The target is a CZB domain-containing protein from Sulfurimonadaceae.

Target sequence: MFKANGYKTVFRQEVHTEFASEKECRLGKWYDNGIGYEKFSKCPSYTKMAAPHKEVHESIKKAVECVEKGTCTQESQNVMTYFNQAEEASKHVIEILTQLLKEEKNLRHSL

Starting minibinder sequence: SIIRELIDFVIYKLRKKGASDETIEYVTSTVKSALEIAESNKKFRKLSLKLIKPFVRSFINSDNF

Predicted starting complex, target first:
């Protein structure tokens, strides 16, 4: 819901939700201390997820800064760029998650 | 209405991708609110309309974190 809350913040021009760090969101907890760590931490691609995951959070935080400043119409192109960066980074996270499923399956079947 | 037709199309796309009823309600209520704000607030109309498509796509193509 973190990325969705970014869009809603701009739609409403109101800050109602605090934006958690990448370590405090559901995916971050899953990665650091959750089932994700337990099942996937030995996978070659596991550590690759941190950078694009952080980029999603940072890009969304930047995209919504204009709301508190009241500058979103003046910064409209920057806002669109930050959301686009978040979407591209999110695609990268999903690609890595998909790769982890394949790698975990291969590790289970190896001797 | 145009808004109703857009909402029905969004519902159709989300159901085709296997979205839950809870997800469909969340996305459609958010889009409806965004469209109503865009209709009543000329200052932000252009930006809000530009953001609806990527917002909906994020639920079709990837999970929100």
């Amino acid at each position: 819901m973190f990325k969705a809350n970014g869009y809603k913040t701009v739609f409403r021009q109101e800050v109602h939700t605090e934006f958690a760090s990448e370590k405090e969101c559901r995916l971050g907890k899953w990665y650091d201390n959750g089932i994700g760590y337990e099942k996937f931490s030995k996978c070659p691609s596991y550590t690759k997820m941190a950078a694009p995951h952080k980029e999603v959070h940072e890009s969304i935080k930047k995209a919504v800064e204009c709301v508190e400043k009241g500058t979103c119409t003046q910064e409209s192109q920057n806002v669109m760029t930050y959301f686009n960066q978040a979407e591209e980074a999110s695609k990268h996270v999903i690609e890595i998650l998909t790769q982890l499923l394949k790698e975990e399956k291969n590790l289970r079947h190896s001797l | 209405s145009i808004i109703r037709e857009l909402i029905d199309f969004v519902i159709y796309k989300l159901r085709k991708k296997g979205a839950s009823d809870e997800t469909i309600e969340y996305v459609t209520s958010t889009v409806k609110s965004a469209l109503e704000i865009a209709e009543s607030n000329k200052k932000f109309r252009k930006l809000s309309l530009k953001l609806i498509k990527p917002f909906v796509r994020s639920f079709i193509n990837s999970d929100n974190f």

Every structure here is predicted, and every verdict on binding is computed from those structures rather than measured.

## Trial 1: positions 24 and 64

I24V + N64Y makes the binder less likely to bind, by the model, than its parent (the best design so far, here the start). Binder I24 has no steady target contact, while N64 rests against the target's K3 and A4 and hydrogen-bonds to the A4 backbone. Tyrosine may be unable to keep that bond, but the variant has no reliable pose, and either substitution could be responsible.

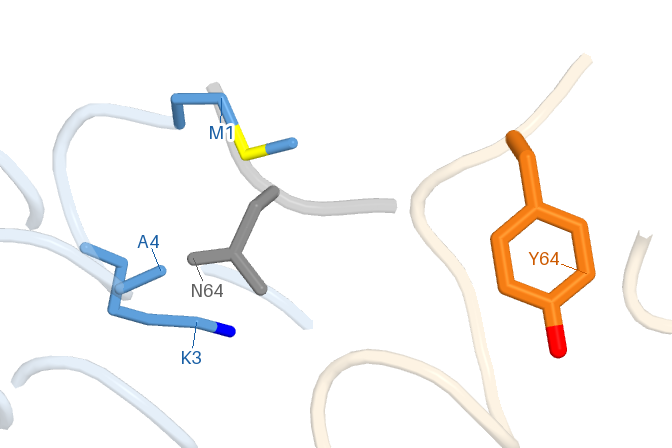
N64Y, laid onto the parent's pose near target M1, K3 and A4, with the old side chain gray, the new one orange and target residues blue. Throughout, dashed lines are the polar contacts of just the one model drawn; the description keeps to bonds found in a majority of the models.

## Trial 2: position 64

N64D alone lowers the predicted likelihood of binding, and the pose is uncertain. Aspartate has nearly the shape of asparagine, but is charged and lacks the amide hydrogen-bond donor. The amide may therefore matter beside the target's A4 backbone.

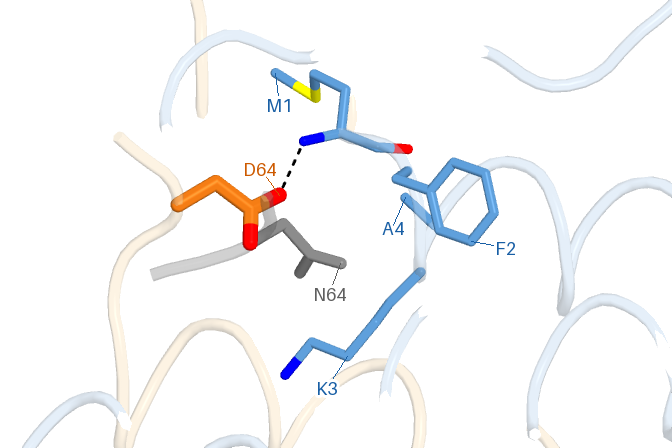
N64D with target M1, F2, K3 and A4.

## Trial 3: position 51

With L51Y, the model finds binding much less likely. The parent's leucine sits among the target's Y7, V10, F11, M80 and F83, a largely hydrophobic pocket. The variant cannot be placed with confidence, which suggests that the pocket poorly accommodates a larger ring with a polar tip.

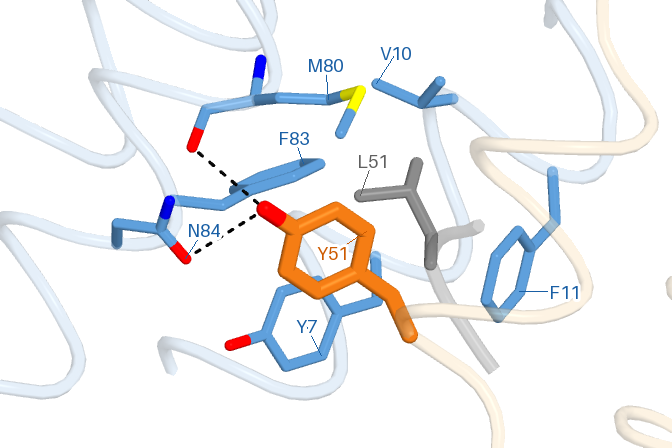
L51Y with target Y7, V10, F11, M80 and F83.

## Trial 4: positions 44, 47 and 48

F44I + L47Y + S48A is far less likely to bind, by the model. In the parent's third helix, F44 meets target Q13 and T73, L47 lies against target V10, C72, V79 and M80, and S48 grazes target F11. Tyrosine may crowd the nonpolar site around binder position 47, though no dependable pose emerges to separate the effects.

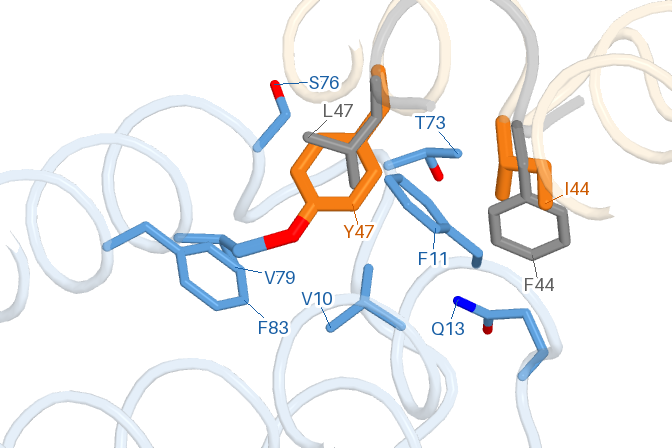
L47Y and F44I with target V10, Q13, T73 and V79.

## Trial 5: position 55

F55R sharply reduces the modelled likelihood of binding. The binder's phenylalanine covers the target's A4, Y7 and F11, and the arginine variant has no trustworthy pose. A flexible, charged side chain is presumably a poor replacement for a ring on this nonpolar, aromatic surface.

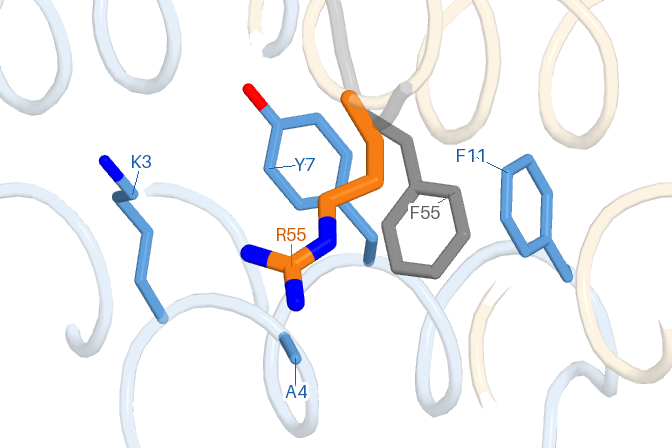
F55R, laid onto the parent's pose, with target A4, Y7 and F11.

## Trial 6: positions 44, 47 and 58

F44M + L47I + S58R leaves the binder much less likely to bind in the prediction. The first two substitutions stay hydrophobic but change the shapes facing target Q13 and V10, respectively. The third puts a long cation where serine only brushes target K3 and E87. With the pose unresolved, the cause is too.

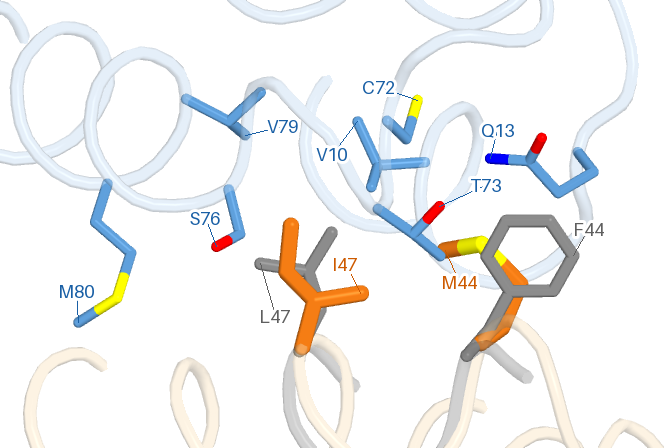
L47I and F44M with target V10, Q13, C72, T73 and M80.

## Trial 7: positions 29, 54 and 65

S29D + P54L + F65I is about as likely to bind as the parent, by the model. Binder position 29 stays off the interface. Leucine at 54 keeps proline's contact with target Y7 and adds F83, N84 and E87. At the binder's C-terminus, isoleucine keeps target I94 but gives up L27, S90, V93 and a backbone hydrogen bond to F2. Gains and losses may cancel, and the parent stays.

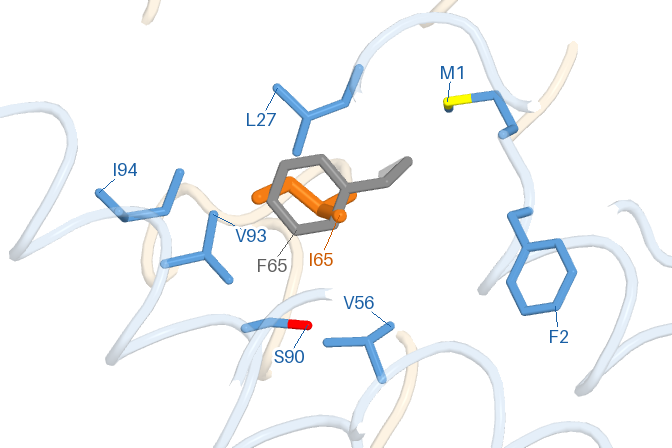
F65I with target F2, L27, S90, V93 and I94.

## Trial 8: positions 26 and 47

The model rates Y26L + L47N much less likely to bind and cannot settle on a pose. Binder Y26, in the second helix, had covered target M1 and A4. Leucine shortens that reach, while asparagine brings a polar amide to the site lined by target V10, V79 and M80. Either could be costly.

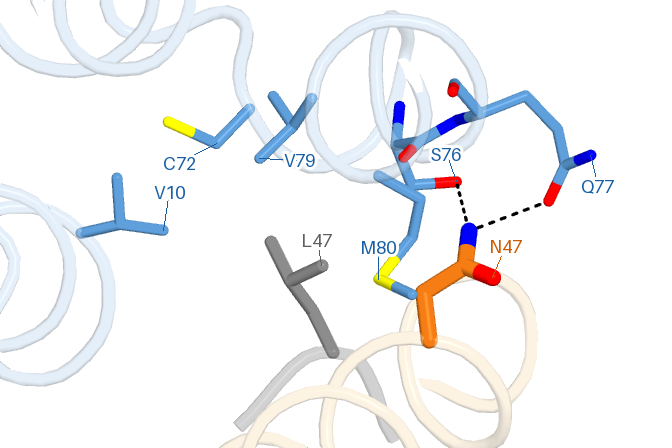
L47N with target V10, C72, V79 and M80.

## Trial 9: position 48

S48N makes the binder more likely to bind, by the model. Where serine only skims target F11, asparagine lies against it and hydrogen-bonds to its backbone, so the longer polar side chain plausibly explains the gain. Elsewhere, binder Y26 gains a hydrogen bond to target N5 and binder D63 reaches target S90, while binder L47 loses target M80. This variant becomes the parent.

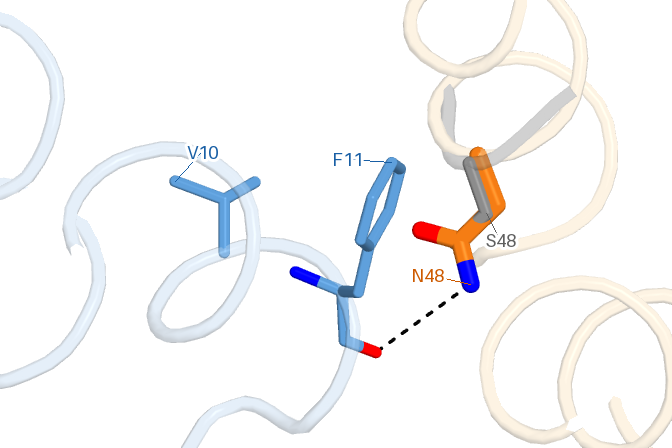
S48N with target V10 and F11.

## Trial 10: positions 29 and 47

Predicted binding becomes less likely with S29D + L47F. Binder position 29 again makes no lasting contact. Phenylalanine keeps leucine's contacts with target V10 and C72 and adds T73, S76 and V79, but binder K50 loses target M80 and binder L51 loses target V10. The ring may enlarge its own footprint at its neighbours' expense.

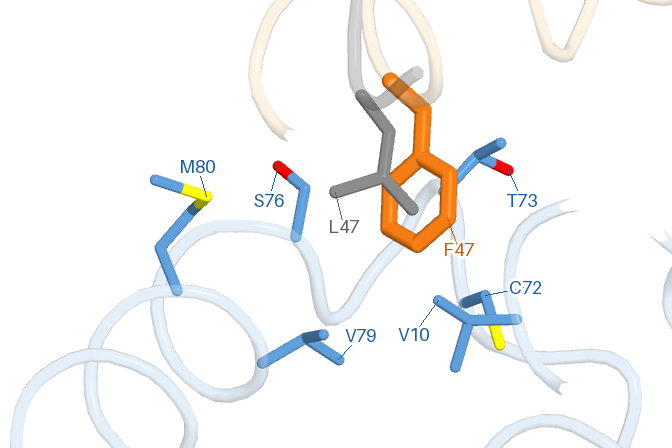
L47F with target V10, C72, T73, S76 and V79.

## Trial 11: positions 39, 62 and 65

E39K + S62K + F65I raises the likelihood of binding, by the model. Neither loop position, 39 or 62, touches the target steadily before or after. Isoleucine retains the target's L27, S90, V93 and I94, gives up H53 and V56, and forms a backbone hydrogen bond with K3. Binder N64 trades its bond to target A4 for a backbone bond to target M1. The tail may be better seated, but the added positive charge could also contribute. All three substitutions are carried forward.

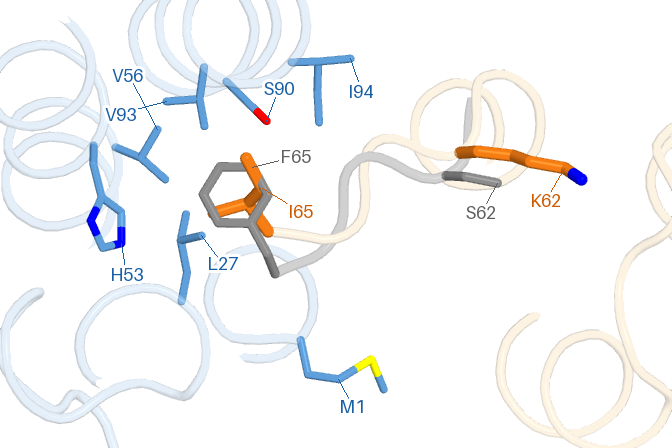
F65I and S62K with target M1, L27, S90, V93 and I94.

## Trial 12: positions 52, 55 and 58

I52L + F55I + S58A is predicted to be far less likely to bind, and its placement is unreliable. Binder I52 and F55 both lean on target F11, while S58 lies at the edge of the interface. Losing the ring at 55 would fit the F55R result, although this trial does not isolate it.

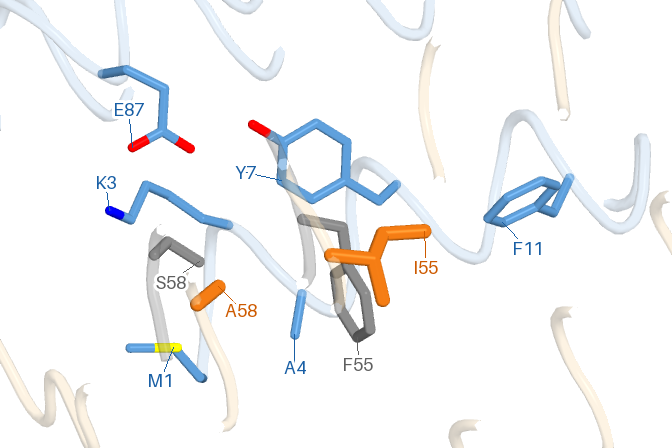
F55I and S58A with target K3, A4, Y7, F11 and E87.

## Trial 13: positions 50 and 54

K50R + P54L is less likely to bind, by the model. Arginine keeps lysine's contact with target M80, and leucine adds M80 to proline's contact with target Y7. However, binder N48 loses its hydrogen bond to target F11, and binder F55 slips off that residue. The weakened hold on F11 may explain the decline. P54L also appears in the neutral trial 7, so it need not be harmful in itself.

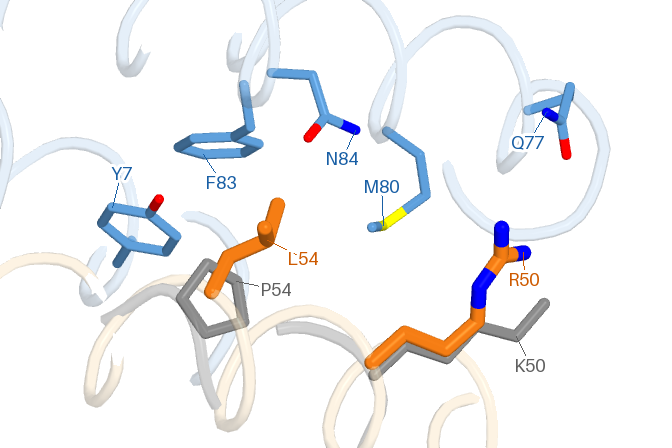
P54L and K50R with target Y7, M80 and F83.

## Trial 14: positions 34 and 44

With A34L + F44Y, the computed likelihood of binding falls steeply. The binder's small A34 sits against target F11, where leucine may not fit. Tyrosine adds a hydroxyl to the ring beside target Q13 and T73. No credible pose is available to test either explanation.

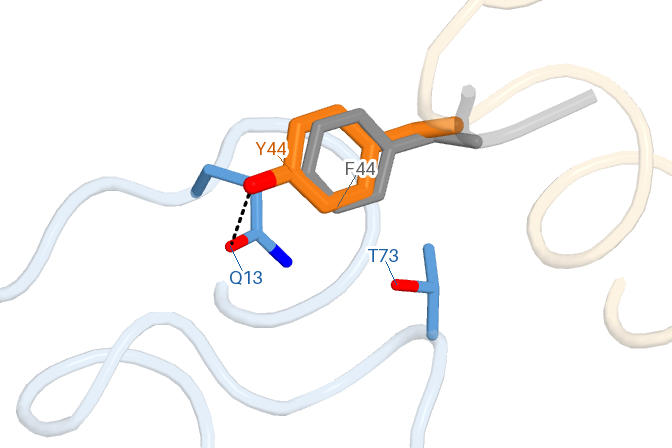
F44Y with target Q13 and T73.

## Trial 15: positions 37 and 44

I37T + F44L yields a binder that the model considers more likely to bind. Isoleucine had rested on target R12, whereas threonine only brushes R12 and F11. Leucine at 44 keeps target Q13 and releases T73, and binder L47 shifts from target V10 to M80. Smaller side chains may let the helices settle differently, but the contacts do not clearly explain the gain. Both substitutions enter the parent.

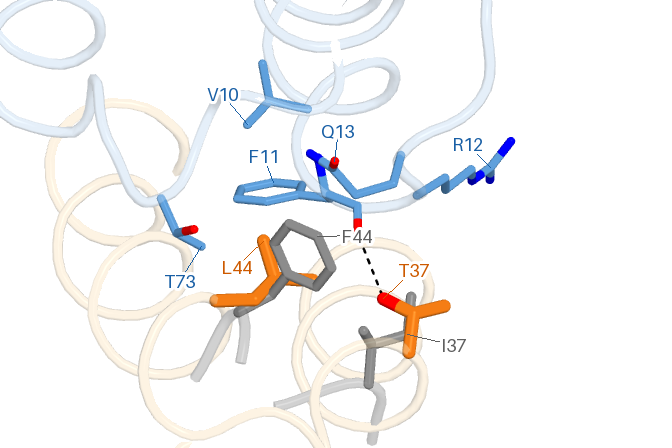
F44L and I37T with target F11, R12, Q13 and T73.

## Trial 16: positions 43, 47 and 58

By the model, K43R + L47T + S58N is much less likely to bind. Arginine keeps lysine's contact with target T73, and asparagine gains hydrogen bonds to target K3 and E87. Threonine, however, merely grazes target S76 and V79, where leucine had engaged C72, S76 and M80. Binder L51 also loses target V10. The new polar bonds apparently cannot make up for the lost packing.

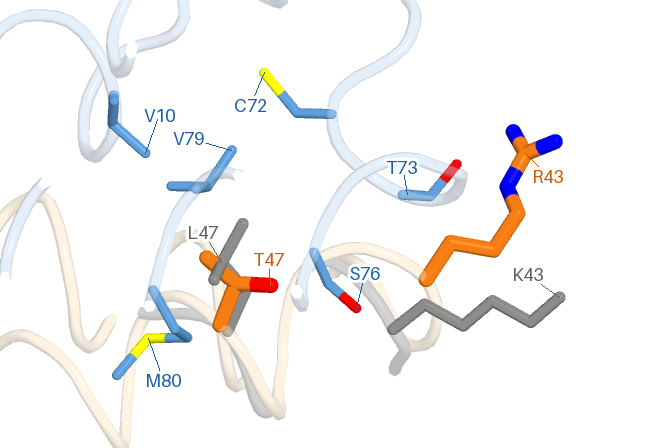
L47T and K43R with target C72, T73, S76, V79 and M80.

## Trial 17: positions 54 and 58

P54S + S58F brings a large drop in the predicted likelihood of binding. Serine still meets target Y7, and phenylalanine now lies against target K3, which the old serine hardly reached. Yet binder Y26 and F59 both lose target A4, and binder N64 loses its backbone bond to target M1. Together the substitutions seem to loosen the grip on the target's N-terminus.

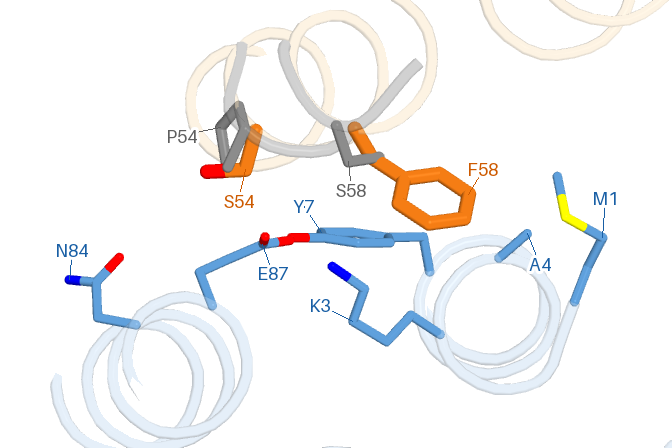
P54S and S58F with target M1, K3, A4, Y7 and E87.

## Trial 18: positions 50 and 51

K50M + L51E is far less likely to bind, by the model, and has no dependable pose. Methionine replaces a lysine resting on target M80, while glutamate puts a charge into the hydrophobic pocket that leucine filled. Burying a carboxylate is costly, making L51E the likelier cause, though it is not tested alone.

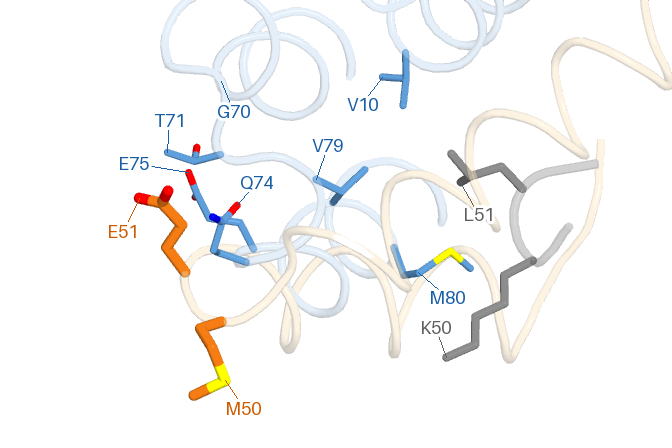
L51E and K50M, laid onto the parent's pose, with target V10, V79 and M80.

## What the target asks of a binder

The best design is that of trial 15, carrying I37T + E39K + F44L + S48N + S62K + F65I. By the model, it is much more likely to bind than the start, and its interface is predicted with confidence.

Final sequence: SIIRELIDFVIYKLRKKGASDETIEYVTSTVKSALETAKSNKKLRKLNLKLIKPFVRSFINKDNI

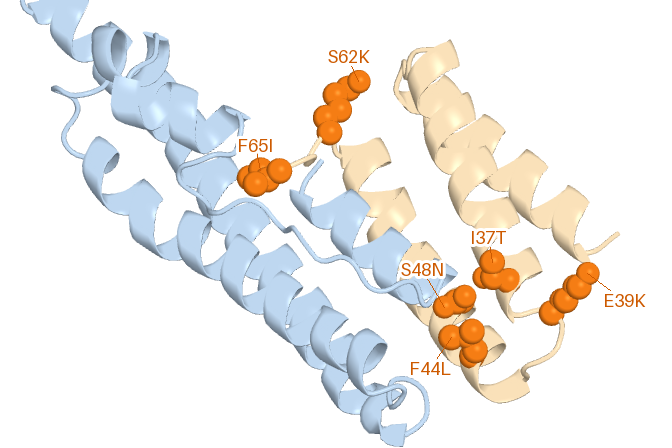
The final complex, with the target pale blue, the binder pale orange and the side chains that differ from the start as orange spheres.

The predictions favor a hydrophobic core on the binder's third helix: leucine at 51 in the pocket of target Y7, V10, F11, M80 and F83, and phenylalanine at 55 across target A4, Y7 and F11. Leucine also appears to suit 47, near target C72 and M80, since every variant replacing it fares worse, although always alongside other substitutions. Binder T30, A34 and I52 complete the cover of target F11.

Beside that core, the predictions favor asparagine at 48, the only gain traced to a single substitution. Its hydrogen bond to the target's F11 backbone appears on introduction, though only the packing is evident in the final model. In the tail they favor asparagine over aspartate at 64, and accept isoleucine at 65 against target S90, V93 and I94, with backbone bonds tying both residues to the target's N-terminus. Binder T37, K39, L44, K62 and I65 are supported only in combination.

The changes to avoid, on these predictions, are charge at 51 or 55, a bulky polar ring at 51 and, more tentatively, any replacement of binder L47 or S58. Extra contacts at one position are a poor trade when the modelled hold on target A4, V10 or F11 loosens elsewhere.